Minibinder design against a vacuolar ATPase F subunit

The target is the F subunit of a vacuolar H+-transporting two-sector ATPase from a Gammaproteobacteria bacterium.

Target sequence: MSVAEFIGDEVSAAGFRLCGIDVHITDGSDVIALIQQARERASLVLVSSSAVQDLNSADLDALLADIEPPVLVVPDVRGRHEVPDIVPRVHQQLGMLE

Starting binder, 94 residues: SAAVVVAVLAIYIFRDDEPLAIEREVRYLDDGRVDVDARVTRGGEVTERHETMRVDDLDEEDVDAPPRSIETLIRPGRPVAVRVVFVFRRADHN

This is the structural model for those sequences.
């Protein structure tokens, strides 16, 4: 089992490749399948905001609700795609950490 | 070419025996190119790389978003905890 895998666009992926994180490039059309496959191989799954922007809220909620392993949405540095609001969901799952 | 926007993304993965830090600075240039600096710290070893790439569909209006605040996720009681830091600002502020 690897430490982490990244799913997203090429620009967002560059820093992750440099640290030995496995990278899977997608336009988002198969992102649910890619995330589910990565969950079987990694302790942490990173997904670009661009890759999940077209998911309906029910599908996105389901992907983020299961914290074993966690799925985290990484902001797109270009600012073009809104980041899904995952903070309330993570807080709800983990409770208040401070 | 001059940078228009600078975006910094840092991800920290905390493990019992091998912490991992990924720090990525992306400089968006006014000619449509992007400079990426990456710094990886793994168990005390630091690796730095620099790459220049072209980003199709980049629009300067798309990168004029307001600065994002620092975001932190902590997962106590797990073998992996993750912290994400994102900073986004225009490069030409004086």

The site takes in the target's helical stretch from Glu10 to Cys19, strand residues Leu44, Leu46, Leu72 and Val74, and the loop from Pro75 to His81. The binder meets it mainly with its strands. All structures and effects here are computed by comparing predicted complexes, and none is measured. Each mutant is compared with the template, the best design so far, which stays in place unless a mutant replaces it.

The first mutant changes binder Ala7 to Leu, Ile11 to Phe and Leu73 to Phe. The originals respectively touch target Val77, touch Leu46 and graze Val90. Once these changes are in the sequence, predicted affinity is lower. The binder cannot be placed reliably. All three side chains grow, so crowding is plausible, though the source is unclear.

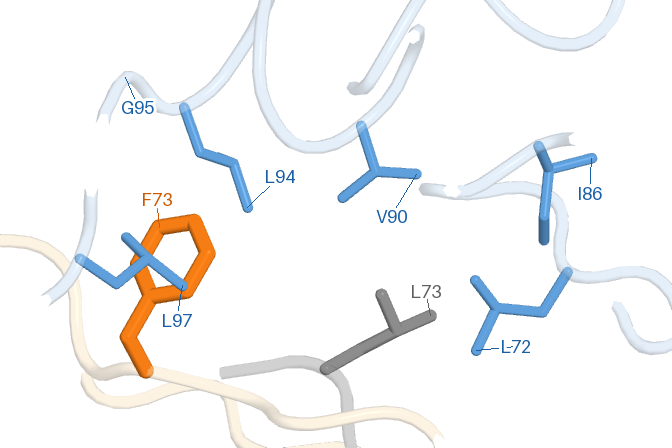
Leu73 to Phe, overlaid on the template pose near target Val90 and Leu94, with the old side chain gray, the new one orange and target residues blue. In every panel, a dashed line is a polar contact in that particular model; the text goes by what most predictions agree on, which may be fewer bonds.

Binder Ile13 to Gln and Ile22 to Met come next. Ile13 rests on target Leu44, and Ile22 on target Phe16 and Ile21. Binding-wise, the mutant is predicted to be impaired, and its placement is uncertain. A polar amide beside leucine or a more flexible methionine could each weaken this hydrophobic patch.

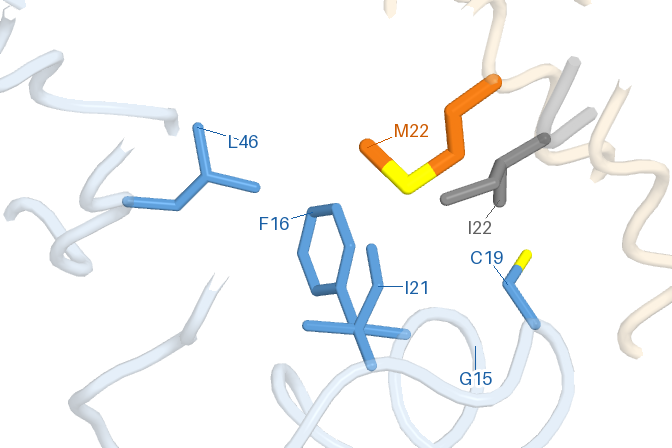
Ile22 to Met near target Phe16, Cys19 and Ile21.

Binder Arg24 to His is paired with Val55 to Ala. Arg24 hydrogen-bonds to the backbone of target Ser12 and lies over Gly15, while Val55 touches target Val11. The model expects binding to fall. No dependable complex emerges, perhaps because both replacements cover less of the helix with nonpolar surface.

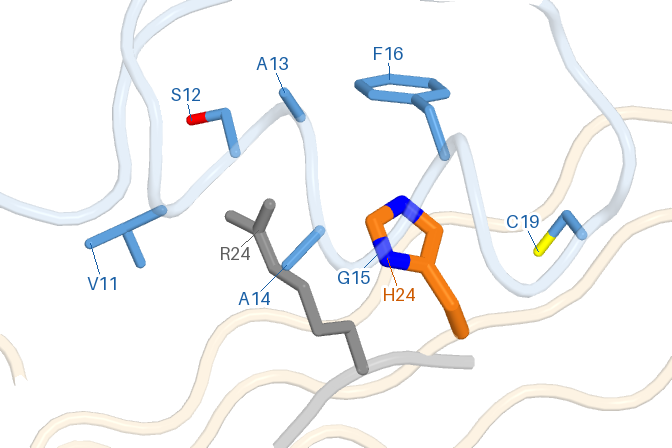
Arg24 to His near target Ser12, Gly15 and Phe16.

Another mutant changes binder Val26 to Phe, Ala38 to Leu and Met53 to Ile. The first two only brush target Val77 and Gly15 respectively, and Met53 touches target Ala14. With these in place, predicted affinity is about the same. Phe26 settles against target Val77, Leu38 reaches target Gly15, Phe16 and Cys19, and Ile53 keeps the old contact. The extra packing does not explain the flat result.

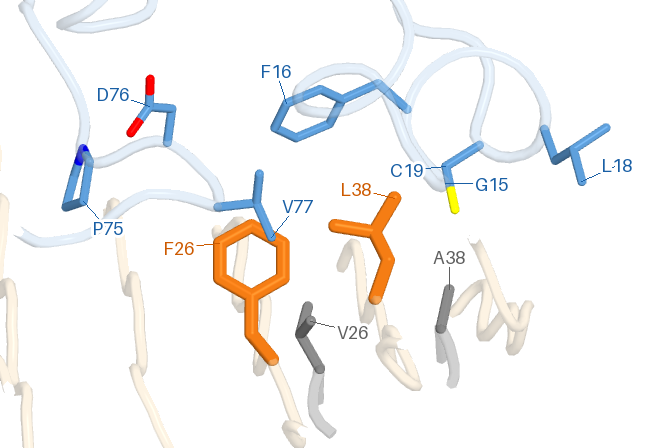
Ala38 to Leu and Val26 to Phe near target Gly15, Phe16, Cys19 and Val77.

Binder Arg24 to Phe alters the residue that meets target Ser12 and Gly15. In predicted binding, this mutant is improved, and it becomes the template. The hydrogen bond goes, but the ring spans target Gly15, Phe16, Cys19 and Val77. Glycine leaves a hollow on a helix, and a hydrophobic side chain probably fills it better than a charged one.

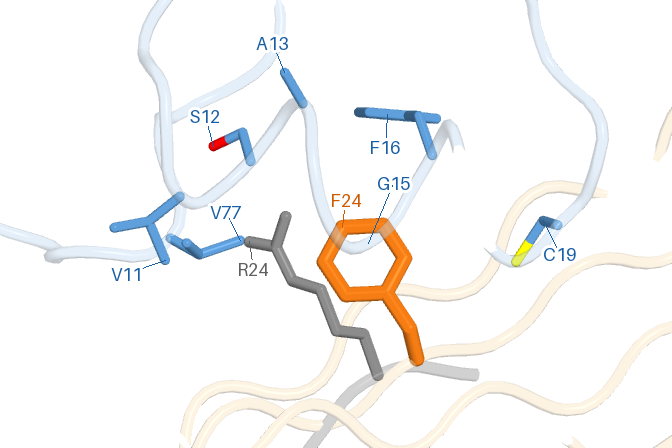
Arg24 to Phe near target Gly15, Phe16, Cys19 and Val77.

Binder Ile22 to Leu, Tyr28 to Phe and Ser69 to Gln follow. Ile22 touches target Phe16, Cys19 and Ile21, Tyr28 lies against target Arg78 and hydrogen-bonds to its backbone, and Ser69 has no regular partner. The model expects binding to rise, and all three carry forward. Leu22 keeps target Cys19 and Ile21, Phe28 touches target Val77 and Arg78 without the hydrogen bond, and Gln69 stays free. Nonpolar contact with the loop may help, but no change is isolated.

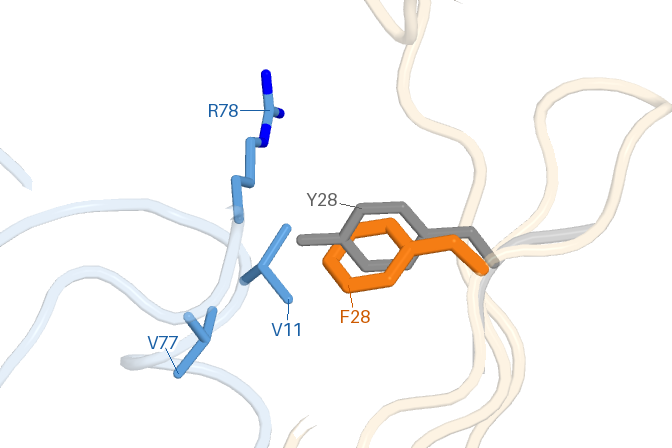
Tyr28 to Phe near target Val11, Val77 and Arg78.

Binder Leu9 to Lys replaces a residue resting on target Phe16. With lysine there, predicted affinity is essentially unchanged. It hydrogen-bonds to the backbone of target Pro75, which may offset the lost packing.

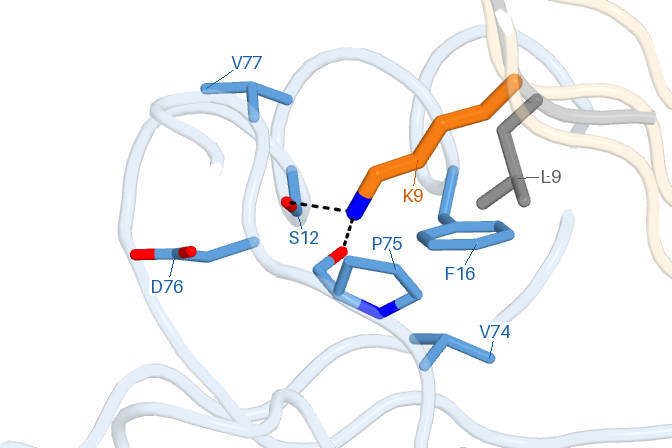
Leu9 to Lys near target Phe16 and Pro75.

Binder Glu51 to Asp shortens a residue that forms a salt bridge with target Arg17 and touches Leu18. Modelled binding is about the same. Asp51 keeps the leucine contact but loses the bridge, suggesting that this charge pair adds little.

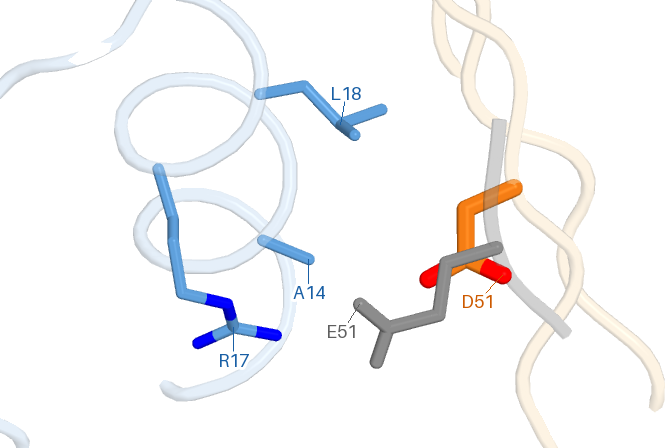
Glu51 to Asp near target Arg17 and Leu18.

Binder Asp64 to Thr accompanies Phe88 to Met. Asp64 has no lasting target contact, and Phe88 lies on target Gly79. The model expects binding to rise, and this mutant becomes the template. Met88 meets target Arg78, Thr64 remains unengaged, and binder Ile11 loses touch with target Leu46. Flexible methionine may suit the loop, though the contacts do not settle the cause.

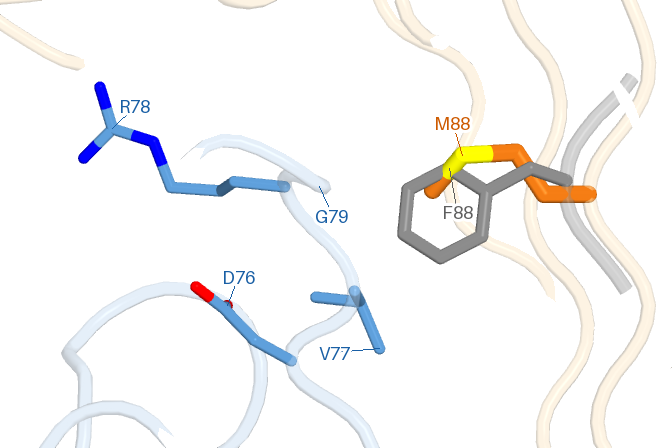
Phe88 to Met near target Arg78 and Gly79.

The next changes are binder Met53 to Phe, Pro66 to Arg and Glu71 to Thr. Only Met53 has steady partners, target Glu10 and Ala14. Once they are made, predicted affinity is about level. Phe53 keeps only target Ala14, Arg66 stays free, and Thr71 skims target Met96. Position 53 seems to accept various hydrophobic shapes.

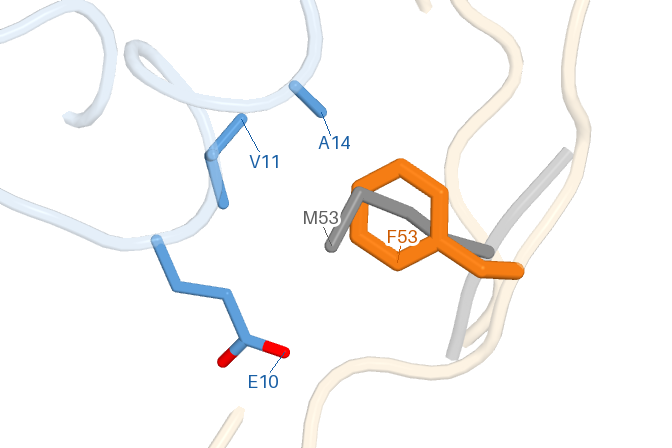
Met53 to Phe near target Glu10, Val11 and Ala14.

Binder Glu61 to Ala alters a loop residue with no consistent partner in this template. Predicted binding is about unchanged. Ala61 also stays clear, and binder Asp57 loses a salt bridge to target Arg80, apparently at little cost.

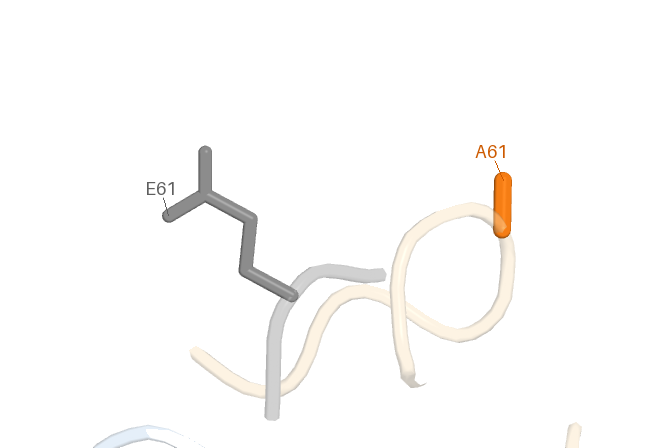
Glu61 to Ala, with the template overlaid on the mutant pose and no target residue close enough to draw.

Binder Met53 to Phe returns with Phe86 to Leu. Met53 touches target Glu10 and Ala14, and Phe86 touches target Pro75 and Val77. The model expects binding to fall. Phe53 again keeps target Ala14, while Leu86 retains target Pro75 but loses Val77. Since Phe53 is tolerated in another combination, the smaller side chain at 86 is the likelier cause.

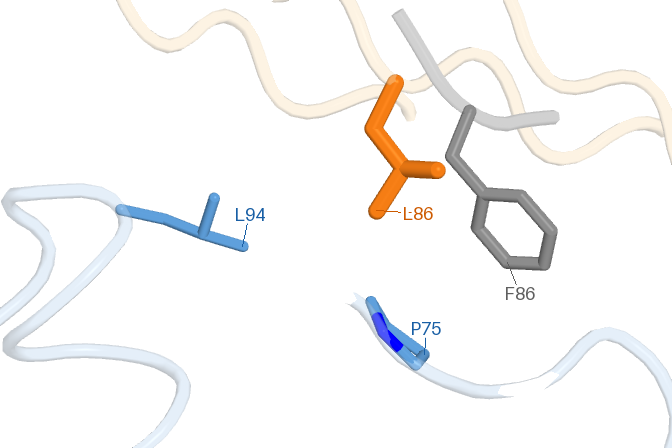
Phe86 to Leu near target Pro75 and Leu94, with the template overlaid on the mutant pose.

Binder Glu23 to Leu, Ala38 to Leu and Glu51 to Phe come together. Glu23 grazes target Cys19, the other two touch target Leu18, and Glu51 pairs with target Arg17. With all three, predicted affinity is far lower, and the complex is unreliable. Leu38 is tolerated on the starting design, but with Phe24 and Phe51 also present it may overcrowd the helix.

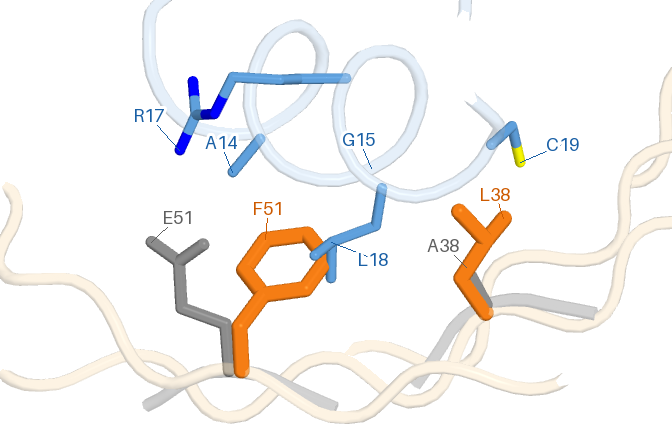
Ala38 to Leu and Glu51 to Phe, overlaid on the template pose near target Arg17 and Leu18.

A further mutant changes binder Leu22 to Met, Leu73 to Val and Phe86 to Tyr. On the target, Leu22 touches Cys19 and Ile21, Leu73 brushes Met96, and Phe86 covers Pro75 and Val77. Binding is predicted to be impaired. Met22 adds target Phe16, Val73 meets target Leu94, and Tyr86 adds hydrogen bonds to the backbone of target Asp76 and Val77. Elsewhere, binder Ile13 loses target Val3 and binder Asp57 loses target Arg80. The contacts leave the decline unexplained, although burying a hydroxyl can cost more than its bonds repay.

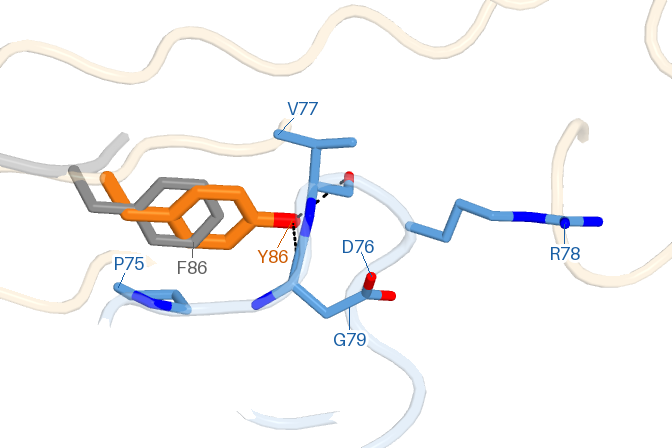
Phe86 to Tyr near target Pro75, Asp76 and Val77.

Binder Val40 to Met lengthens a residue touching target Cys19. The model expects binding to hold. Met40 keeps the same partner, so its extra length seems to offer little.

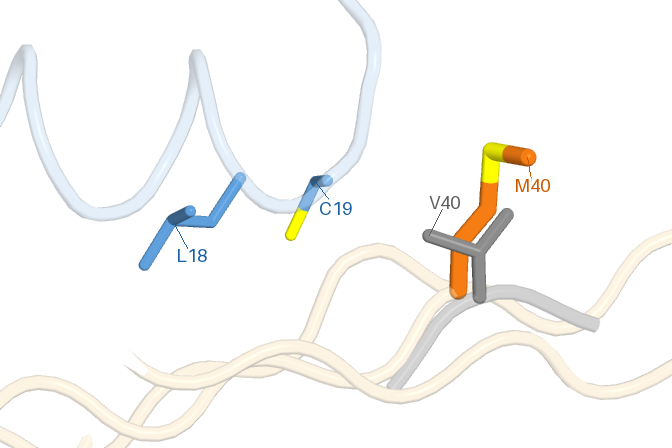
Val40 to Met near target Leu18 and Cys19.

Binder Ile11 to Val, Val40 to Ser and Val80 to Leu are combined. The originals respectively touch target Phe16, touch Cys19 and skim Ser43. Once these are in, predicted affinity is higher, and the mutant becomes the template. Val11 touches target Phe16 and Leu46, Ser40 adds a hydrogen bond to the backbone of target Cys19, and Leu80 reaches target Pro70. Binder Val84 also gains target Val74. The sheet may sit more snugly, but the credit cannot be divided.

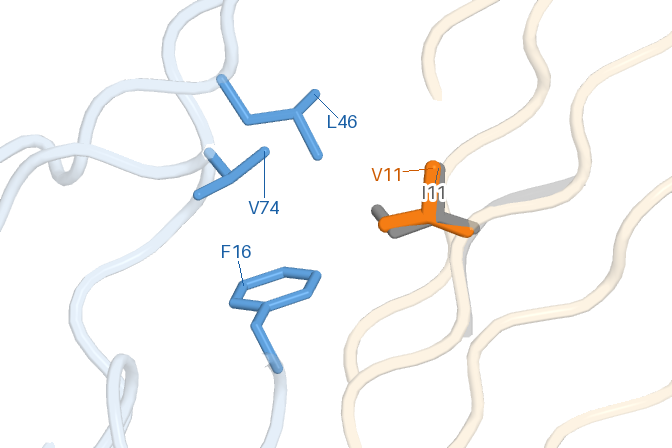
Ile11 to Val near target Phe16, Leu46 and Val74.

Binder Arg39 to Leu, Asp57 to Tyr and Pro76 to Glu follow. Arg39 grazes target Cys19, Asp57 holds target Arg78 through a salt bridge and a backbone hydrogen bond, and Pro76 touches target Pro70. Predicted binding is severely impaired, with no trustworthy placement. Losing the charge pair or the proline's rigidity could contribute, and the arginine change cannot be excluded.

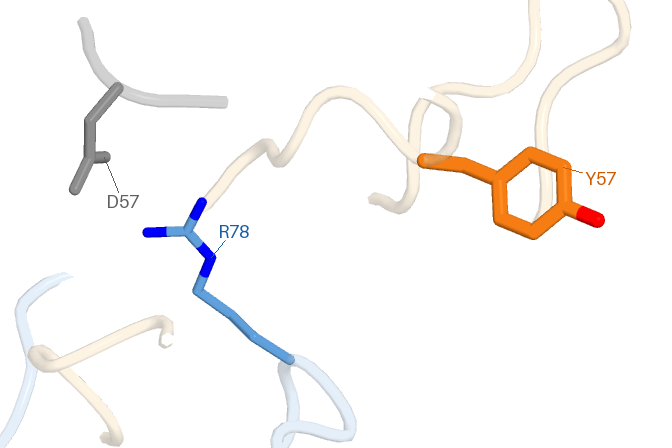
Asp57 to Tyr, overlaid on the template pose beside target Arg78.

Binder Phe24 to Ile joins Glu51 to Arg and Ile74 to Leu. On the target, Phe24 covers Ser12, Gly15, Phe16 and Val77, Glu51 meets Arg17 and Leu18, and Ile74 touches Leu72. The model expects binding to hold roughly steady. Ile24 keeps target Gly15 and Phe16, Arg51 sits near the like-charged target Arg17, and Leu74 adds target Gln93. Unless the changes compensate, position 24 needs hydrophobicity more than a ring, and the charge at 51 matters little.

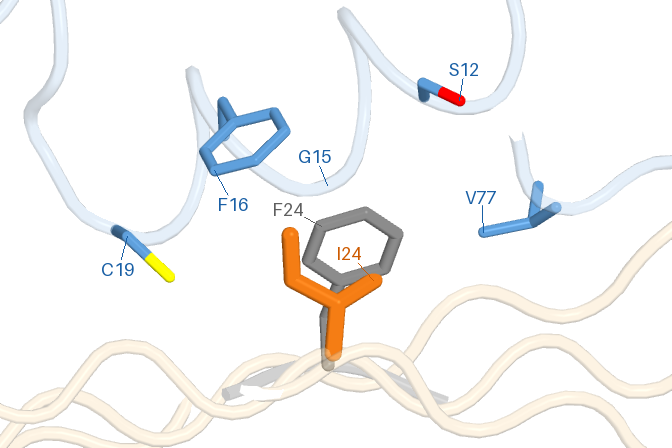
Phe24 to Ile near target Gly15, Phe16 and Val77.

Binder Val84 to Ala trims a residue resting on target Val74. With alanine there, predicted affinity is lower. Ala84 only skims target Leu72, while binder Val11 and Val82 lose target Leu46 and Leu72 respectively. The missing methyl groups probably loosen the surrounding hydrophobic cluster.

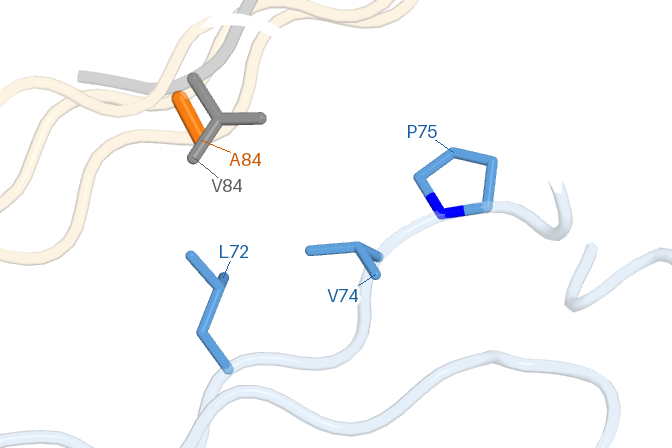
Val84 to Ala near target Leu72, Val74 and Pro75.

The best design is the template carrying Val11, Leu22, Phe24, Phe28, Ser40, Thr64, Gln69, Leu80 and Met88. Its interface is modelled with confidence, and its predicted binding is far better than the starting design's.

Final sequence: SAAVVVAVLAVYIFRDDEPLALEFEVRFLDDGRVDVDARSTRGGEVTERHETMRVDDLDEEDVTAPPRQIETLIRPGRPLAVRVVFVMRRADHN

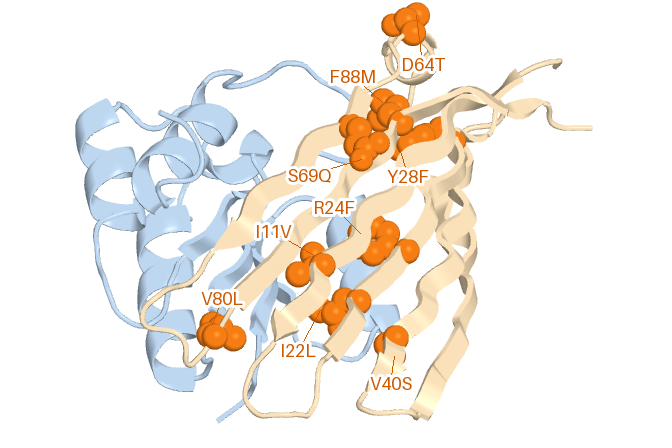
The final complex, with the target pale blue, the binder pale orange and side chains that differ from the start as orange spheres.

The predictions favor a closely fitted hydrophobic sheet. The clearest preferences are a sizeable hydrophobic residue at binder position 24, over target Gly15 and Phe16, and valine rather than alanine at 84, against target Val74. Evidence from combined changes supports Phe at binder position 86 against target Pro75 and Val77, and branched aliphatic residues at 11, 13 and 22 against target Phe16, Leu44, Leu46 and Ile21. At the rim, the best design sets Ser40 against the backbone of target Cys19, and Phe28, Met88 and Asp57 against target Arg78. Binder positions 9, 40, 53 and 61 appear tolerant, as does the charge at 51. The predictions argue against shrinking positions 84 and 86, adding bulk at several tight positions together, or assuming that extra hydrogen bonds will strengthen binding.